# Reading a minibinder's interface with an Hpt domain

The starting design is a 65-residue minibinder that lays two helices against an Hpt domain-containing protein from Nocardioides.

Target sequence: MSDLIDTPPAVFDPGALVSLTGHADDEEFALVLAGRYLRLLPERVRRVHAALHADDPDEAMDAVLSLKVSSNTVGAHEIATIGAAIERHLRRVDLPGAHRAAGDLPPAAERLAREISAYLAV

Starting binder sequence: SESEKEKQKRIRRRIIRAAIKRTKRQVKGMDEKEAKRILRVARKDLRELFGDDEDEEEFEEEEED

Co-folded model of the target and the binder:
Amino acid sequence: MSDLIDTPPAVFDPGALVSLTGHADDEEFALVLAGRYLRLLPERVRRVHAALHADDPDEAMDAVLSLKVSSNTVGAHEIATIGAAIERHLRRVDLPGAHRAAGDLPPAAERLAREISAYLAV
Amino acid sequence: SESEKEKQKRIRRRIIRAAIKRTKRQVKGMDEKEAKRILRVARKDLRELFGDDEDEEEFEEEEED
Repeated sequence: MSDLIDTPPAVFDPGALVSLTGHADDEEFALVLAGRYLRLLPERVRRVHAALHADDPDEAMDAVLSLKVSSNTVGAHEIATIGAAIERHLRRVDLPGAHRAAGDLPPAAERLAREISAYLAV
Repeated sequence: SESEKEKQKRIRRRIIRAAIKRTKRQVKGMDEKEAKRILRVARKDLRELFGDDEDEEEFEEEEED
């Protein structure tokens, strides 16, 4: 019997921004910044899809790299992992694979919205 | 105080700087052209999301002088 050690990436790690600053008392403002990320996320997801739809893999790579950086910064690790998968497909010139992986972005964005909202409701 | 905006600006700058520093570590050893692309995208993205509307050279661009 093998252990189930494959842990899915966190939807939202609220400590990610605080870890970058090293200042625990910045947590409240860090959550404000995560909310800003969430507000702008639909456009960033749209940018990935638009580039893929236009068969512009160079723009798609820029969009994905941008998404990965900001997602890892705010602690949206699930979205960052999806971005990494899209990136791998683009490097292999596997555009159908990139499209399939990008399809995971909208539901992941919805999960993030729920997680951030629940966290702020405390 | 009236410098609550200045405090928030300082925190944003610190976050952006730390994230760029982490990105620099992540691209160490990569092809130089690819690393420059990732860093350029990262700076633009982080500035757009977390930067101040009135940035006056908020971040030290890594040398190139």

All structures and binding effects described here are computed predictions, not laboratory measurements.

On the binder's first helix, Ile11, Ile15 and Ala18 cover a patch that includes target Leu17, Leu20 and Phe29. The second helix runs from binder Arg37, paired with target Asp62, past target Val69 to binder Leu49 and Phe50. Along the way, binder Asp45 and Glu48 form salt bridges with target Arg44. Each mutant is built on the best design so far and compared with it.

## Arginines around the interface

Should Arg12 to Ile and Leu46 to Thr be made together, recognition of the target is predicted to deteriorate. Ile12 removes a positive charge near target Arg36 and keeps target Phe29, but loses Leu33. The smaller, polar Thr46 only grazes target Val69. Either loss of packing could be responsible.

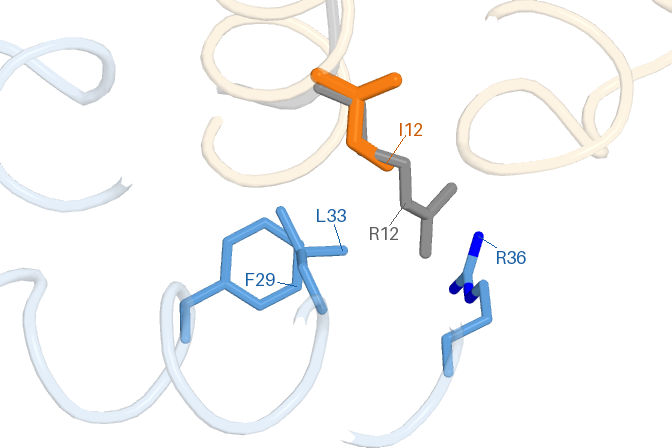
Arg12 to Ile, with the old side chain gray, the new one orange, and target Phe29, Leu33 and Arg36 blue. Only one of the repeated predictions is pictured each time, with dashes for its possible hydrogen bonds; the text goes by what most predictions agree on, which may be fewer bonds.

The takeaway for Arg37 to Lys is that predicted binding deteriorates. Lysine keeps the salt bridge to target Asp62 but loses the hydrogen bond to the Asp58 backbone and the contact with Met61. Charge alone seems insufficient, perhaps because arginine's broad guanidinium group can engage several neighbours at once.

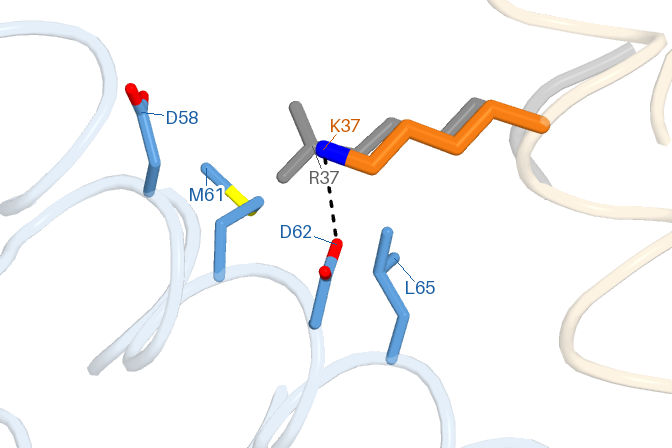
Arg37 to Lys beside target Asp58, Met61, Asp62 and Leu65.

For Arg14 to Met, the call is that modelled binding is flat. Arginine rests against target Thr21 and His23 and pairs with Asp26, whereas methionine just brushes Thr21. Those interactions appear dispensable, and the starting design is retained.

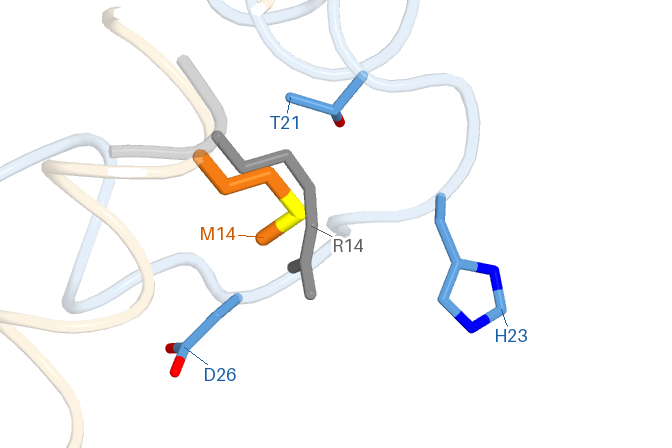
Arg14 to Met beside target Thr21, His23 and Asp26.

## Side chains facing target Leu20 and Leu65

Against the target, the mutant with Arg14 to Val and Val41 to Phe is predicted to perform far worse than the best design so far. Val14 scarcely reaches target Leu20 and Thr21. Phe41 keeps target Asp62 but trades Leu65 and Ser66 for Arg47. Since position 14 tolerates methionine, the bulky ring is the likelier cause, although neither mutation is tested alone.

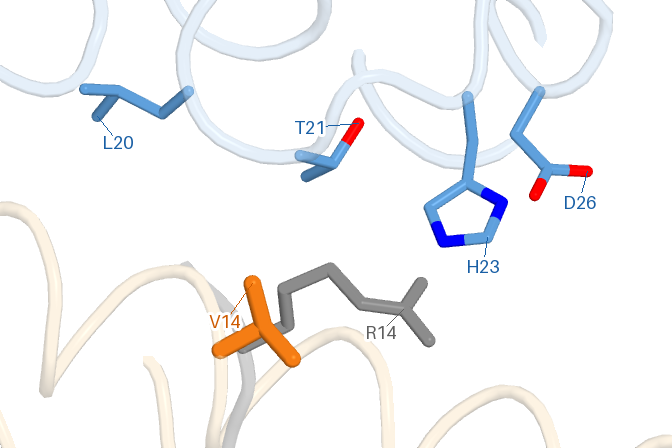
Arg14 to Val with target Leu20, Thr21, His23 and Asp26.

Should Arg22 be changed to Leu, recognition is expected to deteriorate sharply. Both side chains lie against target Leu20, so the contacts do not explain the drop.

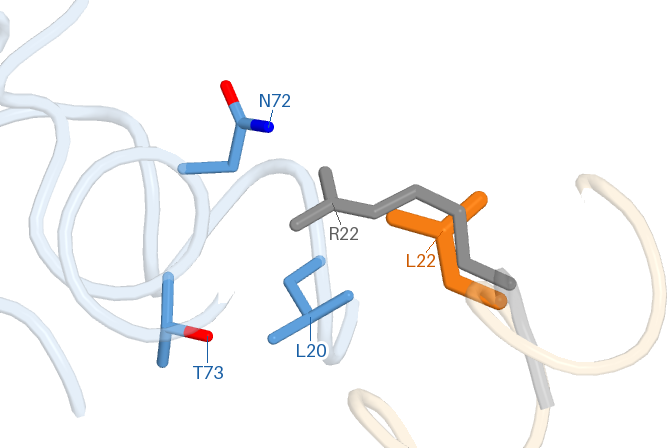
Arg22 to Leu near target Leu20, Asn72 and Thr73.

Here is the takeaway for Val41 to Met: predicted binding deteriorates greatly. Valine nestles against target Asp62, Leu65 and Ser66, while the mutant cannot be placed reliably on the target. Together with the phenylalanine result, this suggests a site suited to a compact side chain.

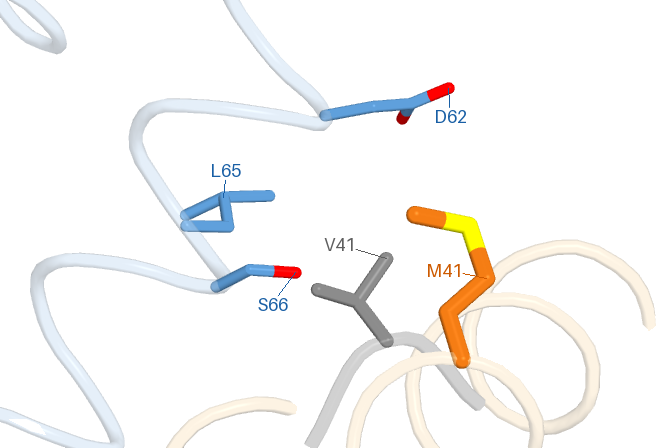
Val41 to Met with target Asp62, Leu65 and Ser66.

## The second helix along target Val69 and Leu40

The call for Leu46 to Phe is that computed binding is down. The ring keeps leucine's contact with target Val69 and adds Thr73. On the first helix, however, binder Arg14 leaves target Thr21, Ala18 leaves target Leu20, and Ile15 exchanges target Leu17 for Leu20. A local gain may therefore unsettle the neighbouring helix.

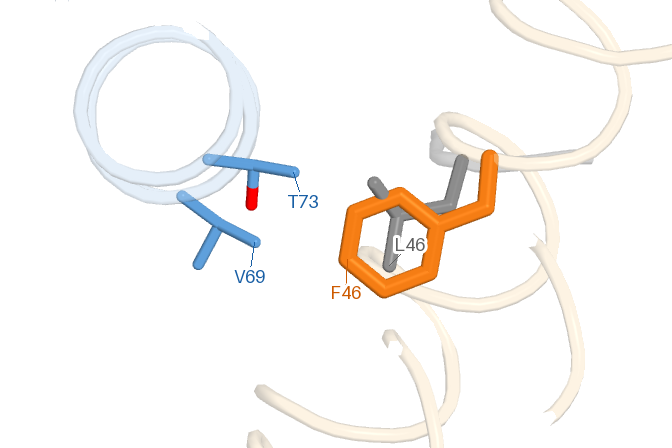
Leu46 to Phe beside target Val69 and Thr73.

The form carrying Ile38 to Glu and Leu46 to Tyr is predicted to perform far worse than the best design so far. Ile38 hardly meets target Leu65. Glu38 settles against it and pairs with target Lys68, but also approaches the negative Glu87. Tyr46 still touches target Val69. Charge repulsion, another aromatic ring at position 46, or both could outweigh the new salt bridge.

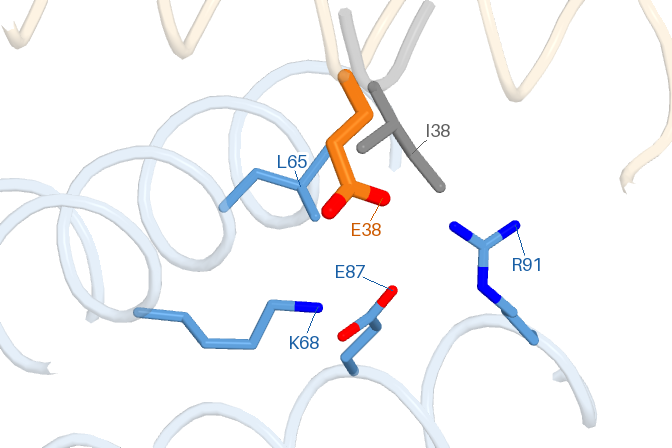
Ile38 to Glu among target Leu65, Lys68, Glu87 and Arg91.

Should Ala18 to Leu and Leu49 to Asp be combined, modelled recognition deteriorates severely. Position 18 touches target Leu20 either way. Asp49 keeps target Leu40 and gains a salt bridge to Arg44, but gives up Tyr37 and Ser70. Placing a charge in a partly hydrophobic site may be costly, though a contribution from Leu18 cannot be excluded.

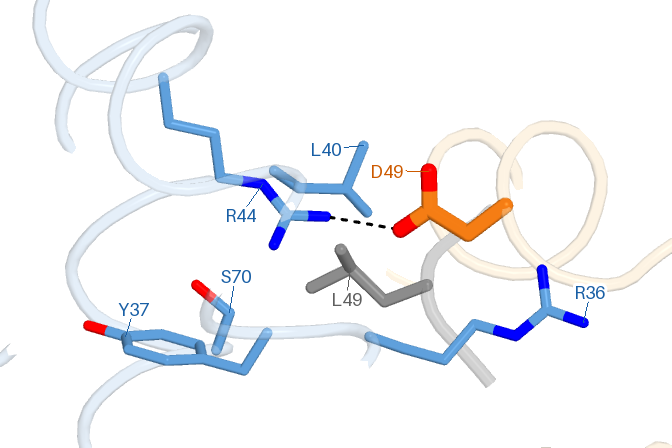
Leu49 to Asp with target Arg36, Tyr37, Leu40, Arg44 and Ser70.

For Ala42 to Leu, the takeaway is weaker predicted binding. Leucine touches target Val69 as alanine does, but binder Leu46 loses that same residue and binder Leu49 loses target Ser70. The extra bulk plausibly props the helix away from the surface.

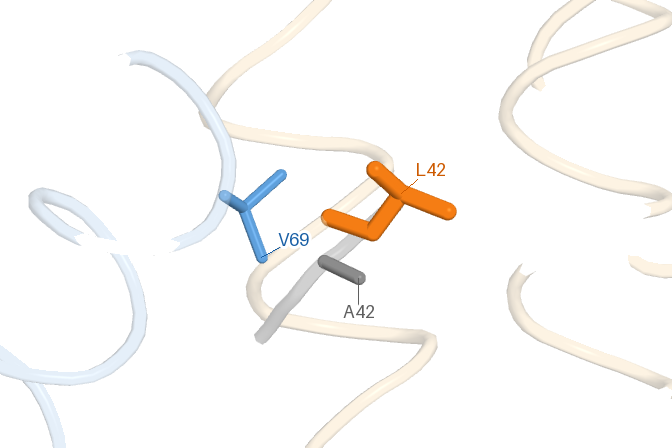
Ala42 to Leu beside target Val69.

## The patches around target Phe29 and Arg44

Here is the call for Ile11 to Met with Leu46 to Phe: predicted binding is down. Met11 keeps target Phe29 but loses Asp26, and Phe46 again reaches target Thr73 while binder Ile15 leaves target Leu17. Phe46 is already unfavorable alone, and methionine evidently does not rescue it.

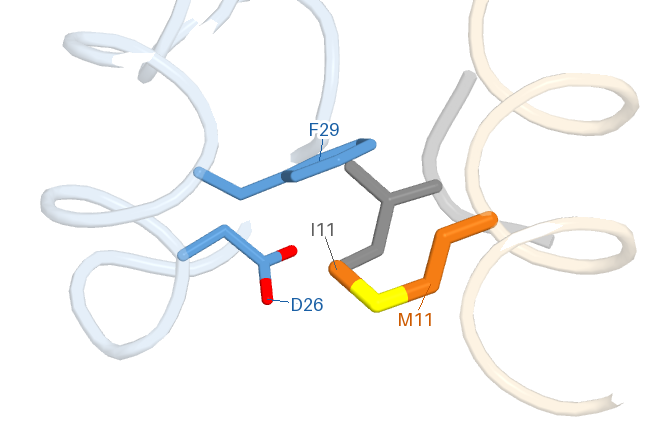
Ile11 to Met beside target Asp26 and Phe29.

Against the target, the mutant with Arg37 to Val and Asp45 to Gln is expected to fare far worse than the best design so far. No dependable bound arrangement emerges, so its contacts are unknown. The mutations remove the charges that pair with target Asp62 and Arg44, which probably deprives the second helix of its polar anchors. Their separate effects remain unresolved.

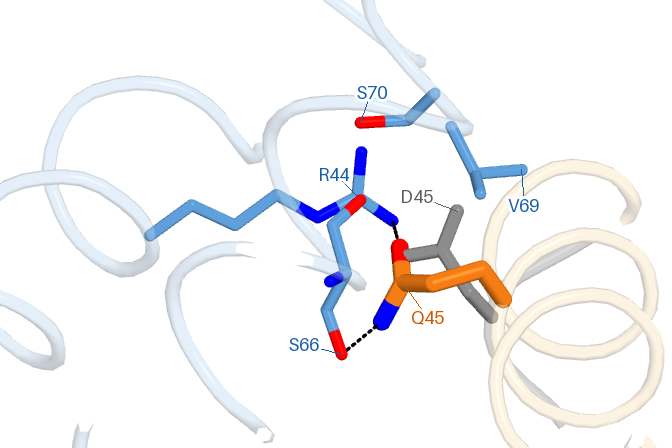
Asp45 to Gln with target Arg44, Ser66, Val69 and Ser70.

Should Ile15 to Phe accompany Leu49 to Ala, recognition is predicted to deteriorate greatly. Where isoleucine meets target Leu17, Phe15 also reaches Thr21, Asp26, Phe29, Ala30 and Leu33. Ala49 loses the backbone hydrogen bond to target Arg36, leaves Tyr37 and Ser70, and only skims Leu40. The ring may crowd its site, the alanine may leave a gap, or both.

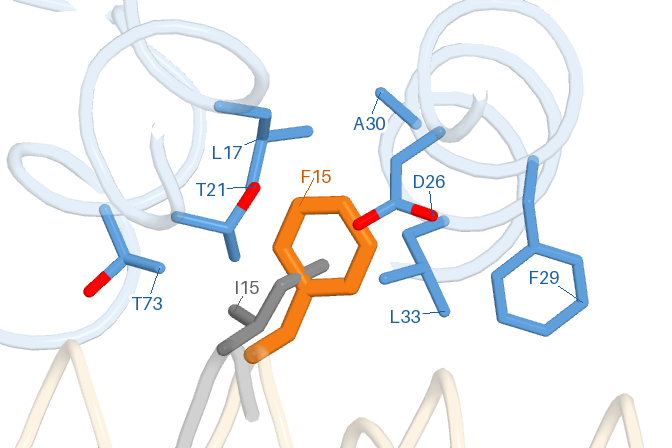
Ile15 to Phe among target Leu17, Thr21, Asp26, Phe29, Ala30, Leu33 and Thr73.

The takeaway for Lys7 to Arg with Leu49 to Met is that predicted binding improves. Lys7 has no lasting partner, whereas Arg7 forms a salt bridge to target Asp26. Binder Arg14 releases that aspartate and hydrogen bonds to the backbone of target Thr21. Met49 preserves leucine's contacts with target Arg36, Tyr37, Leu40 and Ser70, and its flexible chain also reaches Arg44. Either mutation could supply the gain, and both are carried forward in the new best design so far.

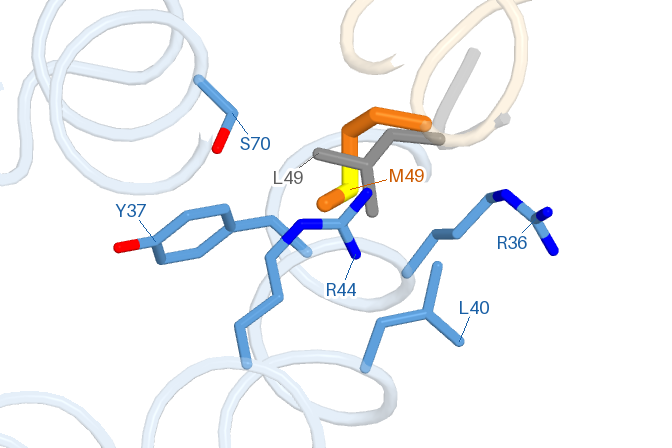
Leu49 to Met with target Arg36, Tyr37, Leu40, Arg44 and Ser70.

For Glu4 to Pro, the call is that computed binding is flat. Neither residue makes sustained contact with the target, and proline is often tolerated in the first turn of a helix. The mutation is not kept.

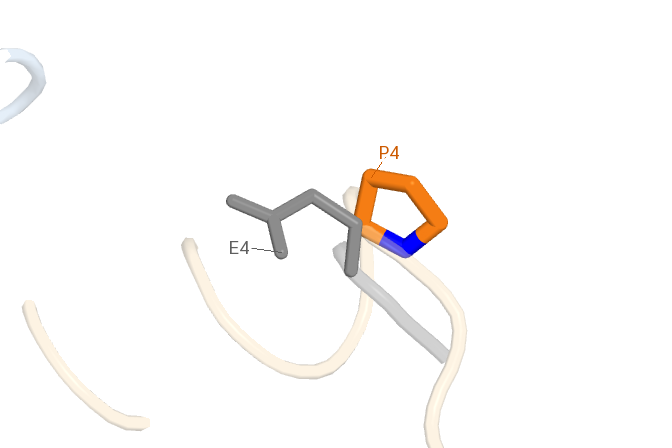
Glu4 to Pro, with no target residue near enough to be drawn.

Against the target, the Asp45 to Glu form is predicted to perform better than the best design so far. Glutamate retains the salt bridge to target Arg44, a hydrogen bond to Ser70 and contact with Ser66. It gives up hydrogen bonds to Ser66 and the Ser70 backbone, but now lies against Val69 and Ser70. Its extra methylene seems to add packing while preserving the charge pair. Binder Ala18 also regains target Leu20, although Met49 loses target Arg44 and Phe50 loses target Leu33. This mutation is kept.

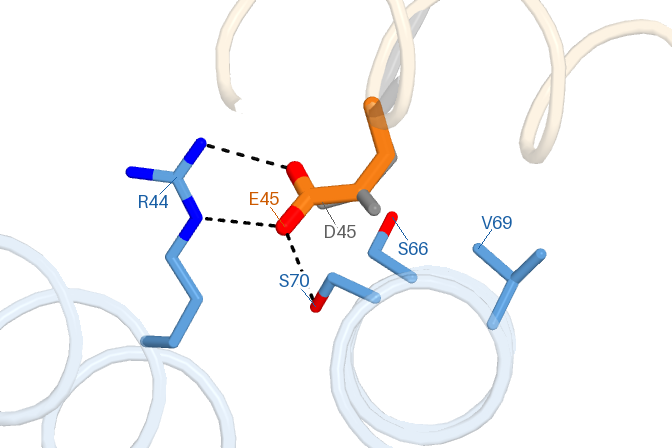
Asp45 to Glu beside target Arg44, Ser66, Val69 and Ser70.

## The whole interface

The best design overall carries Lys7 to Arg, Asp45 to Glu and Leu49 to Met. It is predicted to bind far better than the starting design, and its interface is modelled with confidence.

Final binder sequence: SESEKERQKRIRRRIIRAAIKRTKRQVKGMDEKEAKRILRVARKELREMFGDDEDEEEFEEEEED

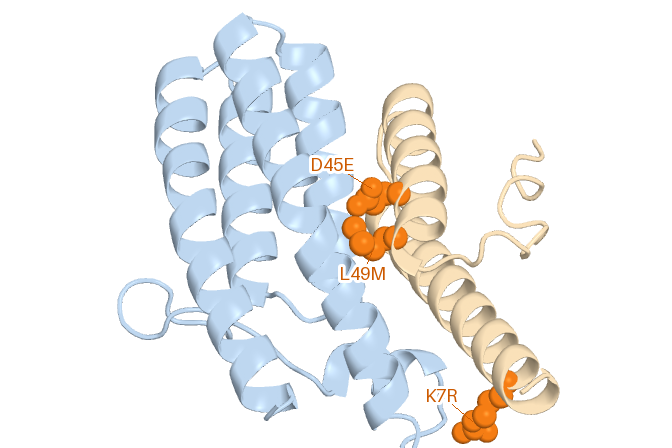
The final complex, with the target pale blue, the binder pale orange and the side chains that differ from the start as orange spheres.

On the binder's second helix, the predictions favor charged anchors combined with closely fitted hydrophobic residues. Arginine at 37 engages target Asp58 and Asp62, and an acid at 45, preferably glutamate, pairs with target Arg44. Compact Val41 and Ala42, followed by Leu46, suit the surface around target Leu65 and Val69. Position 49 appears to need a long nonpolar chain such as methionine or leucine against target Tyr37 and Leu40, though it is only ever changed alongside another position.

On the first helix, the favored design keeps Ile11 and Ile15 against target Phe29 and Leu17 and offers Arg7 to target Asp26. Binder positions 4 and 14 allow some latitude, while Arg22 is worth keeping for reasons the contacts do not reveal. The predictions argue against extra bulk at 41 or 42, aromatic rings at 46, lysine at 37 and, less certainly, a tiny or acidic residue at 49. A new contact or salt bridge is no guarantee of better predicted binding, so judge each one by what happens across both helices.